# Reading the interface between a minibinder and MazF

The starting design is an 86-residue minibinder with four helices, modelled against the toxin MazF from Lactobacillaceae. It rests on the target mainly through its second and third helices.

Target sequence: MVEKTLIIEQGKIYWIDAEPHAGREEGGHSPRSGNIRRPVLVISNNRYNVGGMALVFPITSIKKMSRYLLPLKLKKPLQIILTQILGYDMVARRAKPSGFSVTSEQLDYLKQIVVHSV

Starting binder: DPLLEKLMSLVKNKASNKEVTAAARAFIEKKLAEGVSQKDANKEIRKEQVKVYNELINKKYPPAEDGKLYEGDPAAKQFYKLVLSN

Structure prediction before any mutation:
């Protein structure tokens, strides 16, 4: 049987395996839980992504008011963590498309965050 | 592989997200149909992607002649001093 193709696309949200323990990163559960699935927003362009690597913003369900969080207008109150750009091997982390994307306006805003951070 | 060559050409020439996605899907779907895993298909792409990046970098920052430290770029020269002094 042919595996379902995974393509990593800018502006789309994916579920990935989060590492349990990396300093102050989210992770770490009971020894029997295995990896946590975590939503991330891909900000890198598709030319970057073709090899399976992506630059991402993590997404959290924590309800805080902060200039470092960008709300998503989805059915759930999810927020993008603007200060945590991460590089992941999306294939190794078993990325699965969520079916959701940010708007073009949100993508442009996130791109400006990246521009002003490098 | 002609699909991979097309994909790398699109990457090198800074093609649109749409064009790149279509070419990447075509190559990966072919590899999956041949029994190659997604992981190994993306590994093939990554190897070629690195060659493209190296080509572009070497064009802009040519290697130093005869194995000498690069002397034409002050930033490269200063980097080597920092590395070699430690």
């Amino acid at each position: 049987m042919v595996e379902k193709t995974l393509i990593i696309e800018q502006g789309k949200i994916y579920w990935i395996d989060a590492e349990p323990h990396a300093g102050r990163e989210e992770g770490g559960h009971s020894p029997r839980s295995g990896n946590i699935r975590r939503p991330v927003l891909v900000i890198s362009n598709n030319r970057y992504n073709v090899g399976g690597m992506a630059l991402v913003f993590p997404i959290t369900s924590i309800k805080k008011m902060s200039r470092y969080l960008l709300p998503l207008k989805l059915k759930k109150p999810l927020q993008i963590i603007l200060t945590q750009i991460l590089g992941y091997d999306m294939v190794a982390r078993r990325a699965k498309p969520s079916g959701f994307s940010v708007t073009s306006e949100q993508l442009d805003y996130l791109k400006q965050i990246v521009v002003h951070s490098v | 592989d002609p699909l991979l060559e097309k994909l790398m050409s699109l990457v090198k020439n800074k093609a649109s997200n749409k064009e790149v996605t279509a070419a990447a899907r075509a190559f990966i779907e072919k590899k999956l149909a041949e029994g190659v895993s997604q992981k190994d298909a993306n590994k093939e792409i990554r190897k070629e992607q690195v060659k493209v990046y190296n080509e572009l970098i070497n064009k802009k920052y040519p290697p130093a002649e005869d194995g000498k430290l690069y002397e034409g770029d002050p930033a490269a020269k200063q980097f080597y001093k920092l590395v070699l002094s430690n």

In binder helix 2, N17 hydrogen-bonds to target Q10 and N46, V20 lies against target N46 and R47, and later turns follow MazF's N-terminal loop. From helix 3, I45 covers target V50 and G51, while Q38, N42, R46 and Q49 hydrogen-bond to the target's backbone.

Structures and outcomes alike are computed, not measured: each effect on binding is inferred by evaluating a predicted complex. Every mutant is compared with the template, the best design up to that point.

## Helix 2 and outlying positions

Binder T21 touches target I7 and E9 and hydrogen-bonds to N46. What happens when T21A trims it to a methyl group?

Prediction: The mutant is predicted to bind more tightly and becomes the template. A21 keeps only the E9 contact. Alanine suits a helix better than threonine does, which may outweigh the lost hydrogen bond.

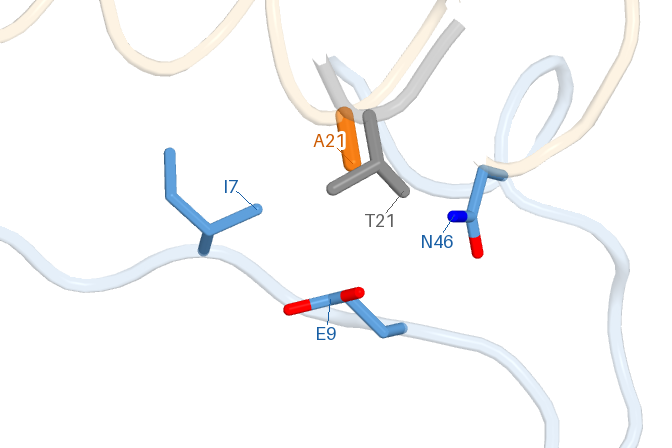
T21A, with the old side chain in gray, the new one in orange, and target I7, E9 and N46 in blue. Only one of the repeated predictions is pictured each time, with dashes for its possible hydrogen bonds; the text follows the consensus of the predictions, so the two can differ.

Binder V83, in helix 4, has no consistent partner on MazF. Does the extra carbon of V83I matter?

Prediction: Predicted binding is about the same, and the template stays. Isoleucine finds no lasting contact either.

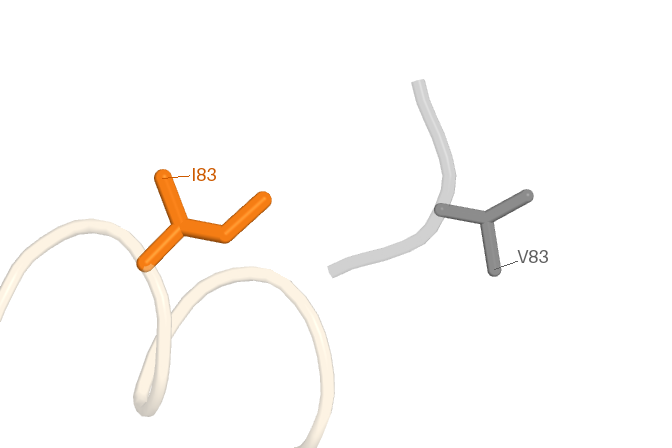
V83I, with the old binder superimposed on the new pose.

Binder L32 leans on target T5. What does L32K, which offers a flexible chain ending in an amine, do here?

Prediction: The substitution is computed to be roughly neutral and is not kept. K32 hydrogen-bonds to target T5 and the E3 backbone, but binder Q38 loses touch with target V91, so gains and losses may cancel.

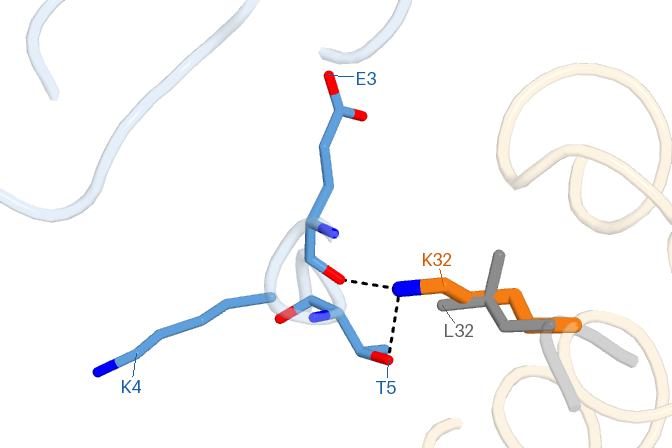
L32K beside target E3, K4 and T5.

Binder A15 bonds through its backbone to target R47, L32 still meets target T5, and E71 has no regular contact. How does A15G/L32K/E71K fare?

Prediction: Predicted binding is stronger, and all three substitutions enter the template. G15 keeps the backbone bond, K32 bonds to E3 and T5, and K71 stays unengaged. Since L32K alone changes little, the gain probably needs at least one of the others, though the contacts do not explain it.

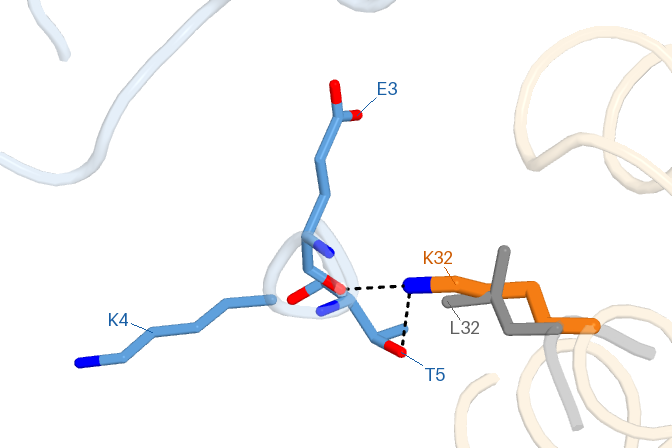
L32K within the triple mutant, with target E3, K4 and T5.

In this template, binder V83 still lacks a steady partner. What does V83I do in the new setting?

Prediction: Computed binding hardly moves, so valine stays. I83 again forms no persistent contact.

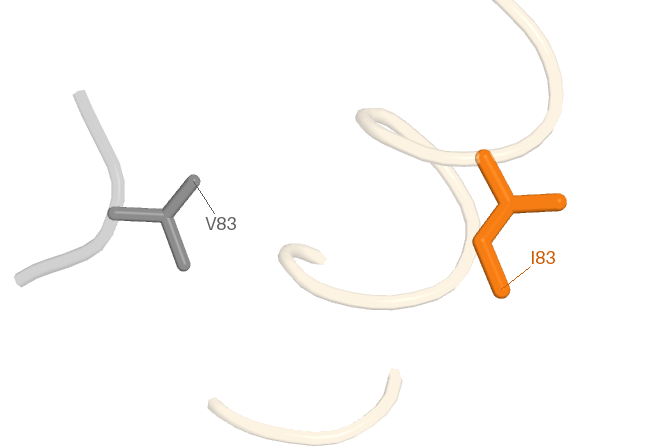
V83I, with the previous binder overlaid on the mutant's pose.

## Around target N46 to G51

Binder K14 grazes target R47, R25 rests on target I7, and K32 bonds to target E3 and T5. What follows from K14P/R25K/K32L?

Prediction: The mutant is predicted to bind far worse and is dropped. It has no reliable placement on MazF, so its contacts cannot be read. Proline may distort the loop before helix 2, but its effect is not isolated.

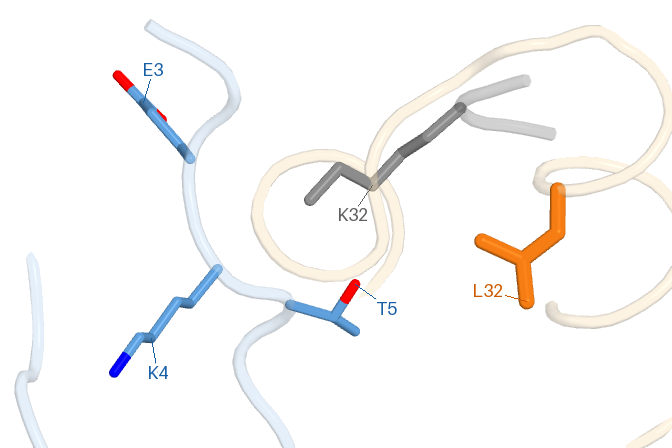
K32L near target E3, K4 and T5, with the mutant superimposed on the earlier design's pose.

Binder V20 sits against target N46 and R47. What if V20Y puts an aromatic ring there?

Prediction: This is computed to be highly unfavorable, and V20 remains. The complex can no longer be modelled with confidence. A plausible reading is that tyrosine is too large where the helices approach closely.

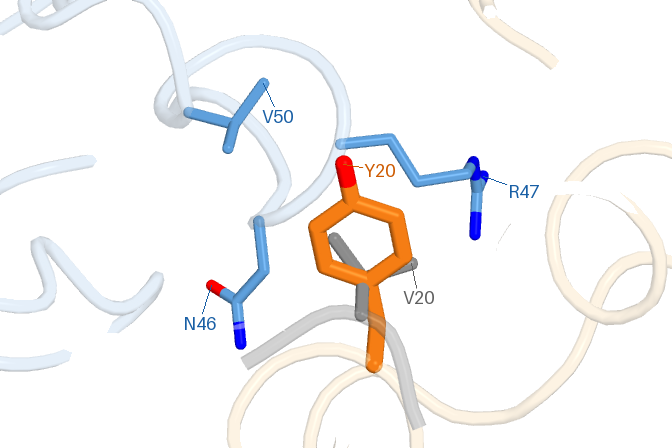
V20Y with target N46, R47 and V50.

Binder N17 bonds to target Q10 and N46, K39 brushes target V91, and R46 bonds to the target's G51 backbone. How does N17D/K39R/R46Q compare?

Prediction: Predicted binding is much weaker, and the template stands. R39 and Q46 preserve their predecessors' contacts, but D17 loses the side-chain bonds to Q10 and the N46 backbone, and binder N42 leaves V91. N17D is the likeliest cause, since aspartate lacks asparagine's hydrogen-bond donor, although it is not tested alone.

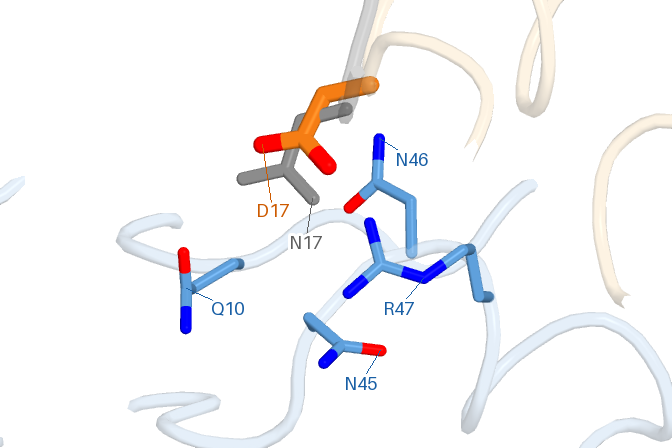
N17D among target Q10, N45, N46 and R47.

Binder I45 covers target V50 and G51. What comes of a larger hydrophobic group, I45W?

Prediction: The substitution is predicted to weaken binding greatly and is discarded. W45 covers the same residues, but binder N42 loses target V91, binder Q49 loses its bond to target R47, and binder V11 shifts from V50 to R47. The bulky ring seems to push its neighbors out of position.

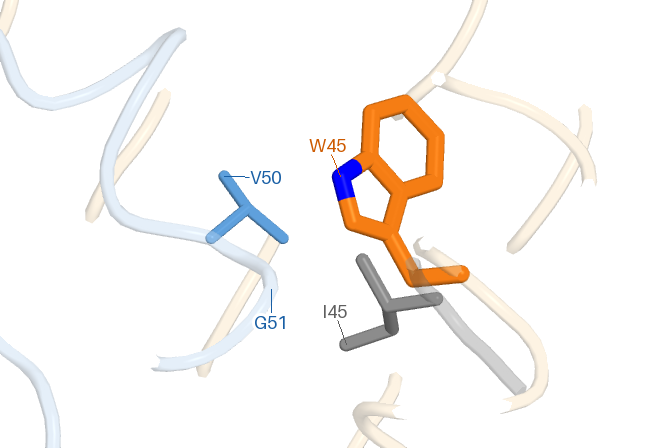
I45W against target V50 and G51.

Binder G15 reaches target R47 through its backbone. Does adding a side chain with G15Y change anything?

Prediction: The mutant is predicted to bind more weakly, so glycine stays. The backbone bond survives and binder V11 gains contact with R47, leaving the loss unexplained by contacts. The loop may simply prefer a small residue.

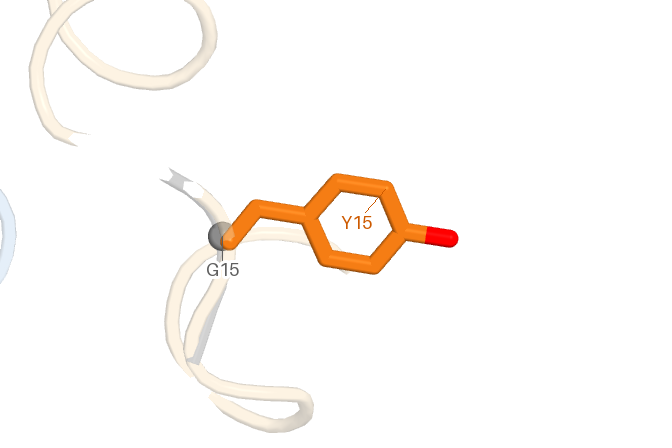
G15Y in the binder loop.

Binder A21 touches target E9, K32 bonds to target E3 and T5, and V52 has no stable contact. Where does A21T/K32L/V52I lead?

Prediction: The combination is computed to be unfavorable and is set aside. T21 regains target I7 and N46, L32 merely rests on T5, I52 stays unengaged, and binder R46 picks up target M53. The result fits the earlier preference for A21, though the other substitutions may contribute.

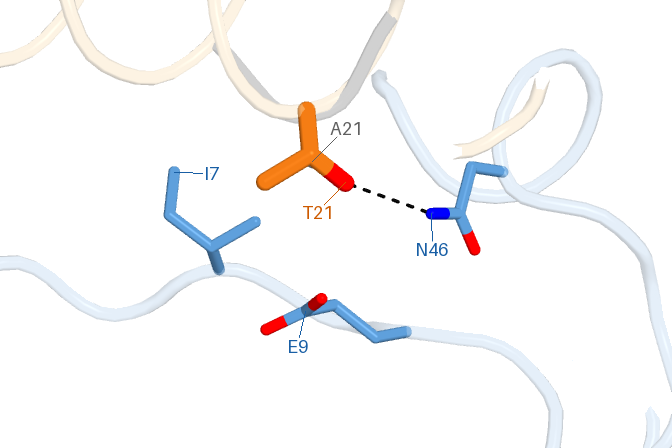
A21T with target I7, E9 and N46.

## The long loop and the helical face

Binder Y70 lies in the long loop after helix 3, without a steady target contact. What should we expect of Y70Q?

Prediction: It is predicted to strengthen binding and joins the template. Q70 has no steady contact either, so the effect is probably indirect. Binder V11, A24 and Y53 gain target R47, V50 and Y48, respectively, while binder V11 and Q49 leave V50 and A21 leaves target E9.

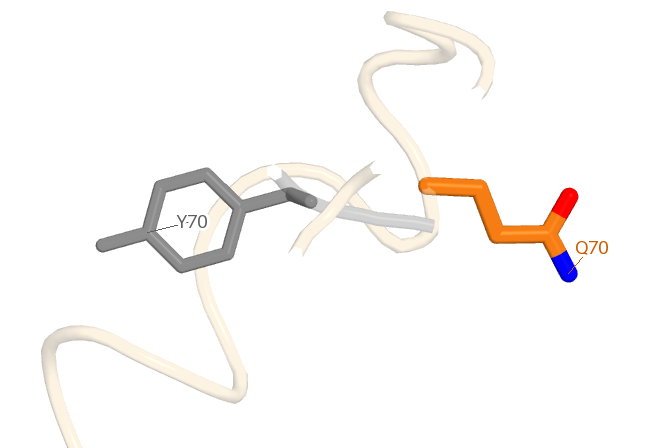
Y70Q, with the old binder aligned to the new pose.

Binder K14 skims target R47, E29 lies on target T5, and K77 meets target V118. What is the net effect of K14Y/E29T/K77L?

Prediction: Predicted binding is essentially unchanged, and none is carried forward. Y14 settles against R47 and T29 hydrogen-bonds to T5, but binder K32 loses its own T5 bond and L77 scarcely reaches V118. This looks like an even trade.

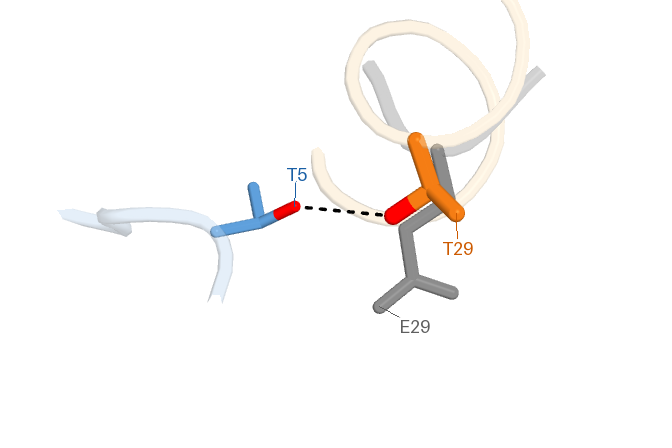
E29T next to target T5.

Binder N17 links to target Q10 and N46, while Q38 bonds to the target's L6 backbone. What happens when N17T/Q38L replaces both amides?

Prediction: The mutant is predicted to bind far more weakly and is not adopted. T17 bonds to N46 but loses Q10, and L38 abandons L6 for target V91. Among other shifts, binder G15 loses its bond to target R47. Either amide, or both, may be needed to align the helices.

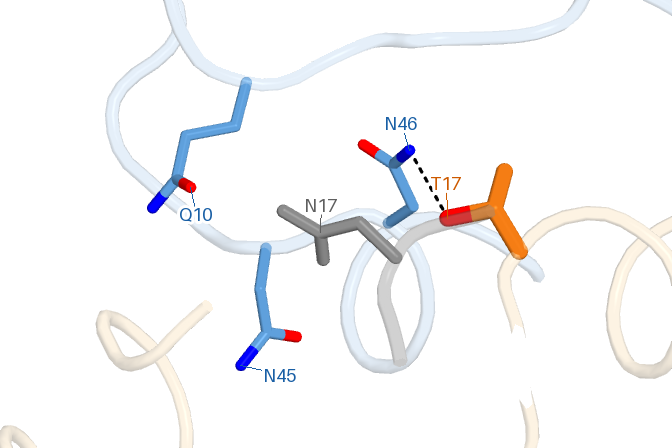
N17T with target Q10, N45 and N46.

Return to binder V20, against target N46 and R47. How does V20D, a negative charge near that arginine, fare?

Prediction: Predicted binding is far weaker, so valine is retained. D20 keeps both neighbors and adds a modelled bond to the R47 backbone, but binder G15, N42 and K77 lose contacts with target R47, V91 and V118, respectively. Together with V20Y, this suggests a snug site that suits neither bulk nor a buried charge.

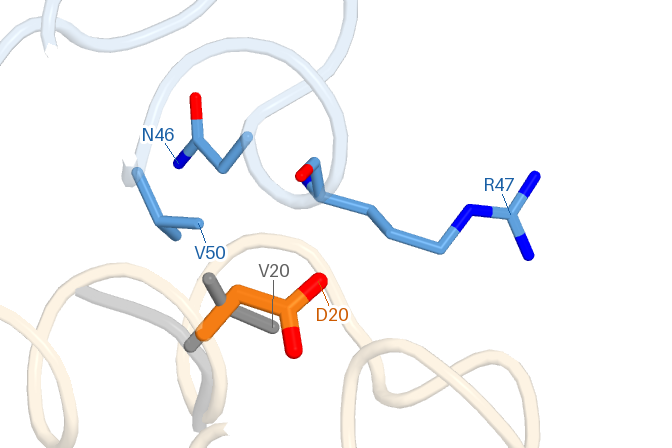
V20D beside target N46, R47 and V50.

Neither I57 nor P62 in the binder's long loop consistently touches MazF. What does I57E/P62I do?

Prediction: This mutant is predicted to bind better and becomes the template. E57 remains unengaged and I62 only grazes target Y48. However, binder P63 and E65 gain target L55 and Y88, and Q49 bonds to the target's G51 backbone, while binder A24 and Y80 lose contacts. The pair may let the loop settle differently.

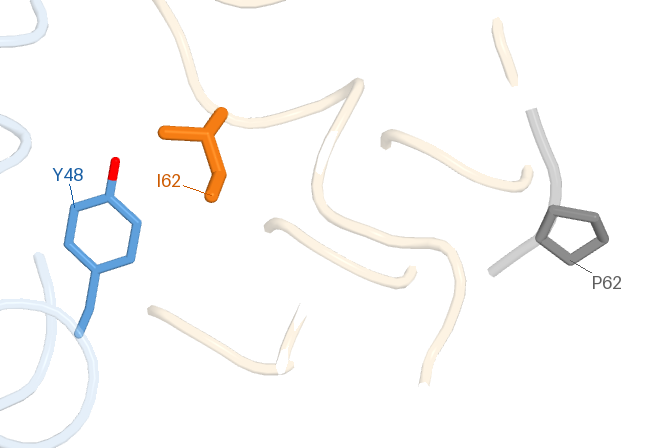
P62I near target Y48, with the old binder overlaid on the new pose.

With binder I62 just brushing target Y48, what does the larger ring of I62F bring?

Prediction: The substitution is computed to make little difference, and I62 stays. F62 lies against target Y48 and M53, and binder K71, G72 and Y80 gain contacts, but Q49 loses its bond to target G51. Broader contact need not mean stronger predicted binding.

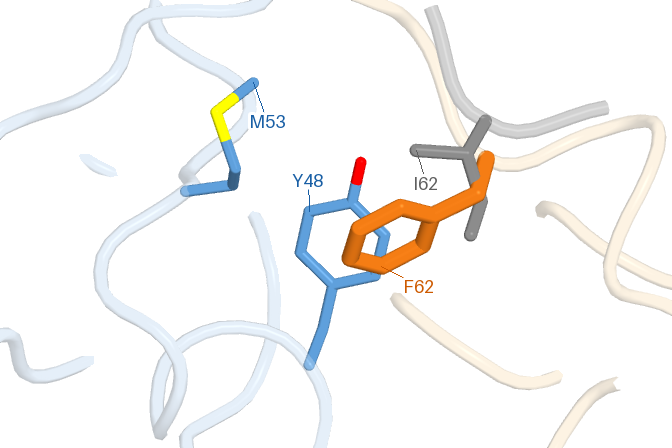
I62F with target Y48 and M53.

## The whole interface

The best design carries A15G/T21A/L32K/I57E/P62I/Y70Q/E71K. It is predicted to bind far more tightly than the start, with a confidently modelled interface.

Final binder: DPLLEKLMSLVKNKGSNKEVAAAARAFIEKKKAEGVSQKDANKEIRKEQVKVYNELENKKYIPAEDGKLQKGDPAAKQFYKLVLSN

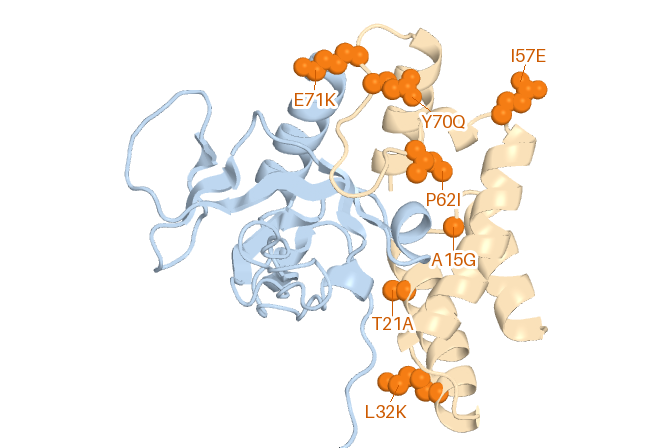
The final complex, with MazF in pale blue, the binder in pale orange, and side chains that differ from the start as orange spheres.

What, then, does MazF want from a binder? The predictions favor a close fit around target N46 to G51, with compact hydrophobic residues at binder V20 and I45 and an amide at N17 that bridges target Q10 and N46. Polar binder Q38, N42 and Q49 hold the target's backbone, although the evidence for N17 and Q38 comes from combined substitutions, and N42 and Q49 are untested. Small residues are preferred at binder positions 15 and 21.

The favored model also uses the long loop and helix 4. Binder E65 forms a salt bridge with target R93, D66 and G67 pair with the backbone of target G87, and hydrophobic L69 covers target L55, I85 and V118. The backbone of binder L82 to S85 bonds to target Q10, N45, R47 and K111. Loop substitutions can improve predicted binding even where they make little contact themselves.

The predictions argue against large aromatic rings at binder positions 15, 20 and 45, against a negative charge at 20 and, less directly, against giving up the asparagine at 17.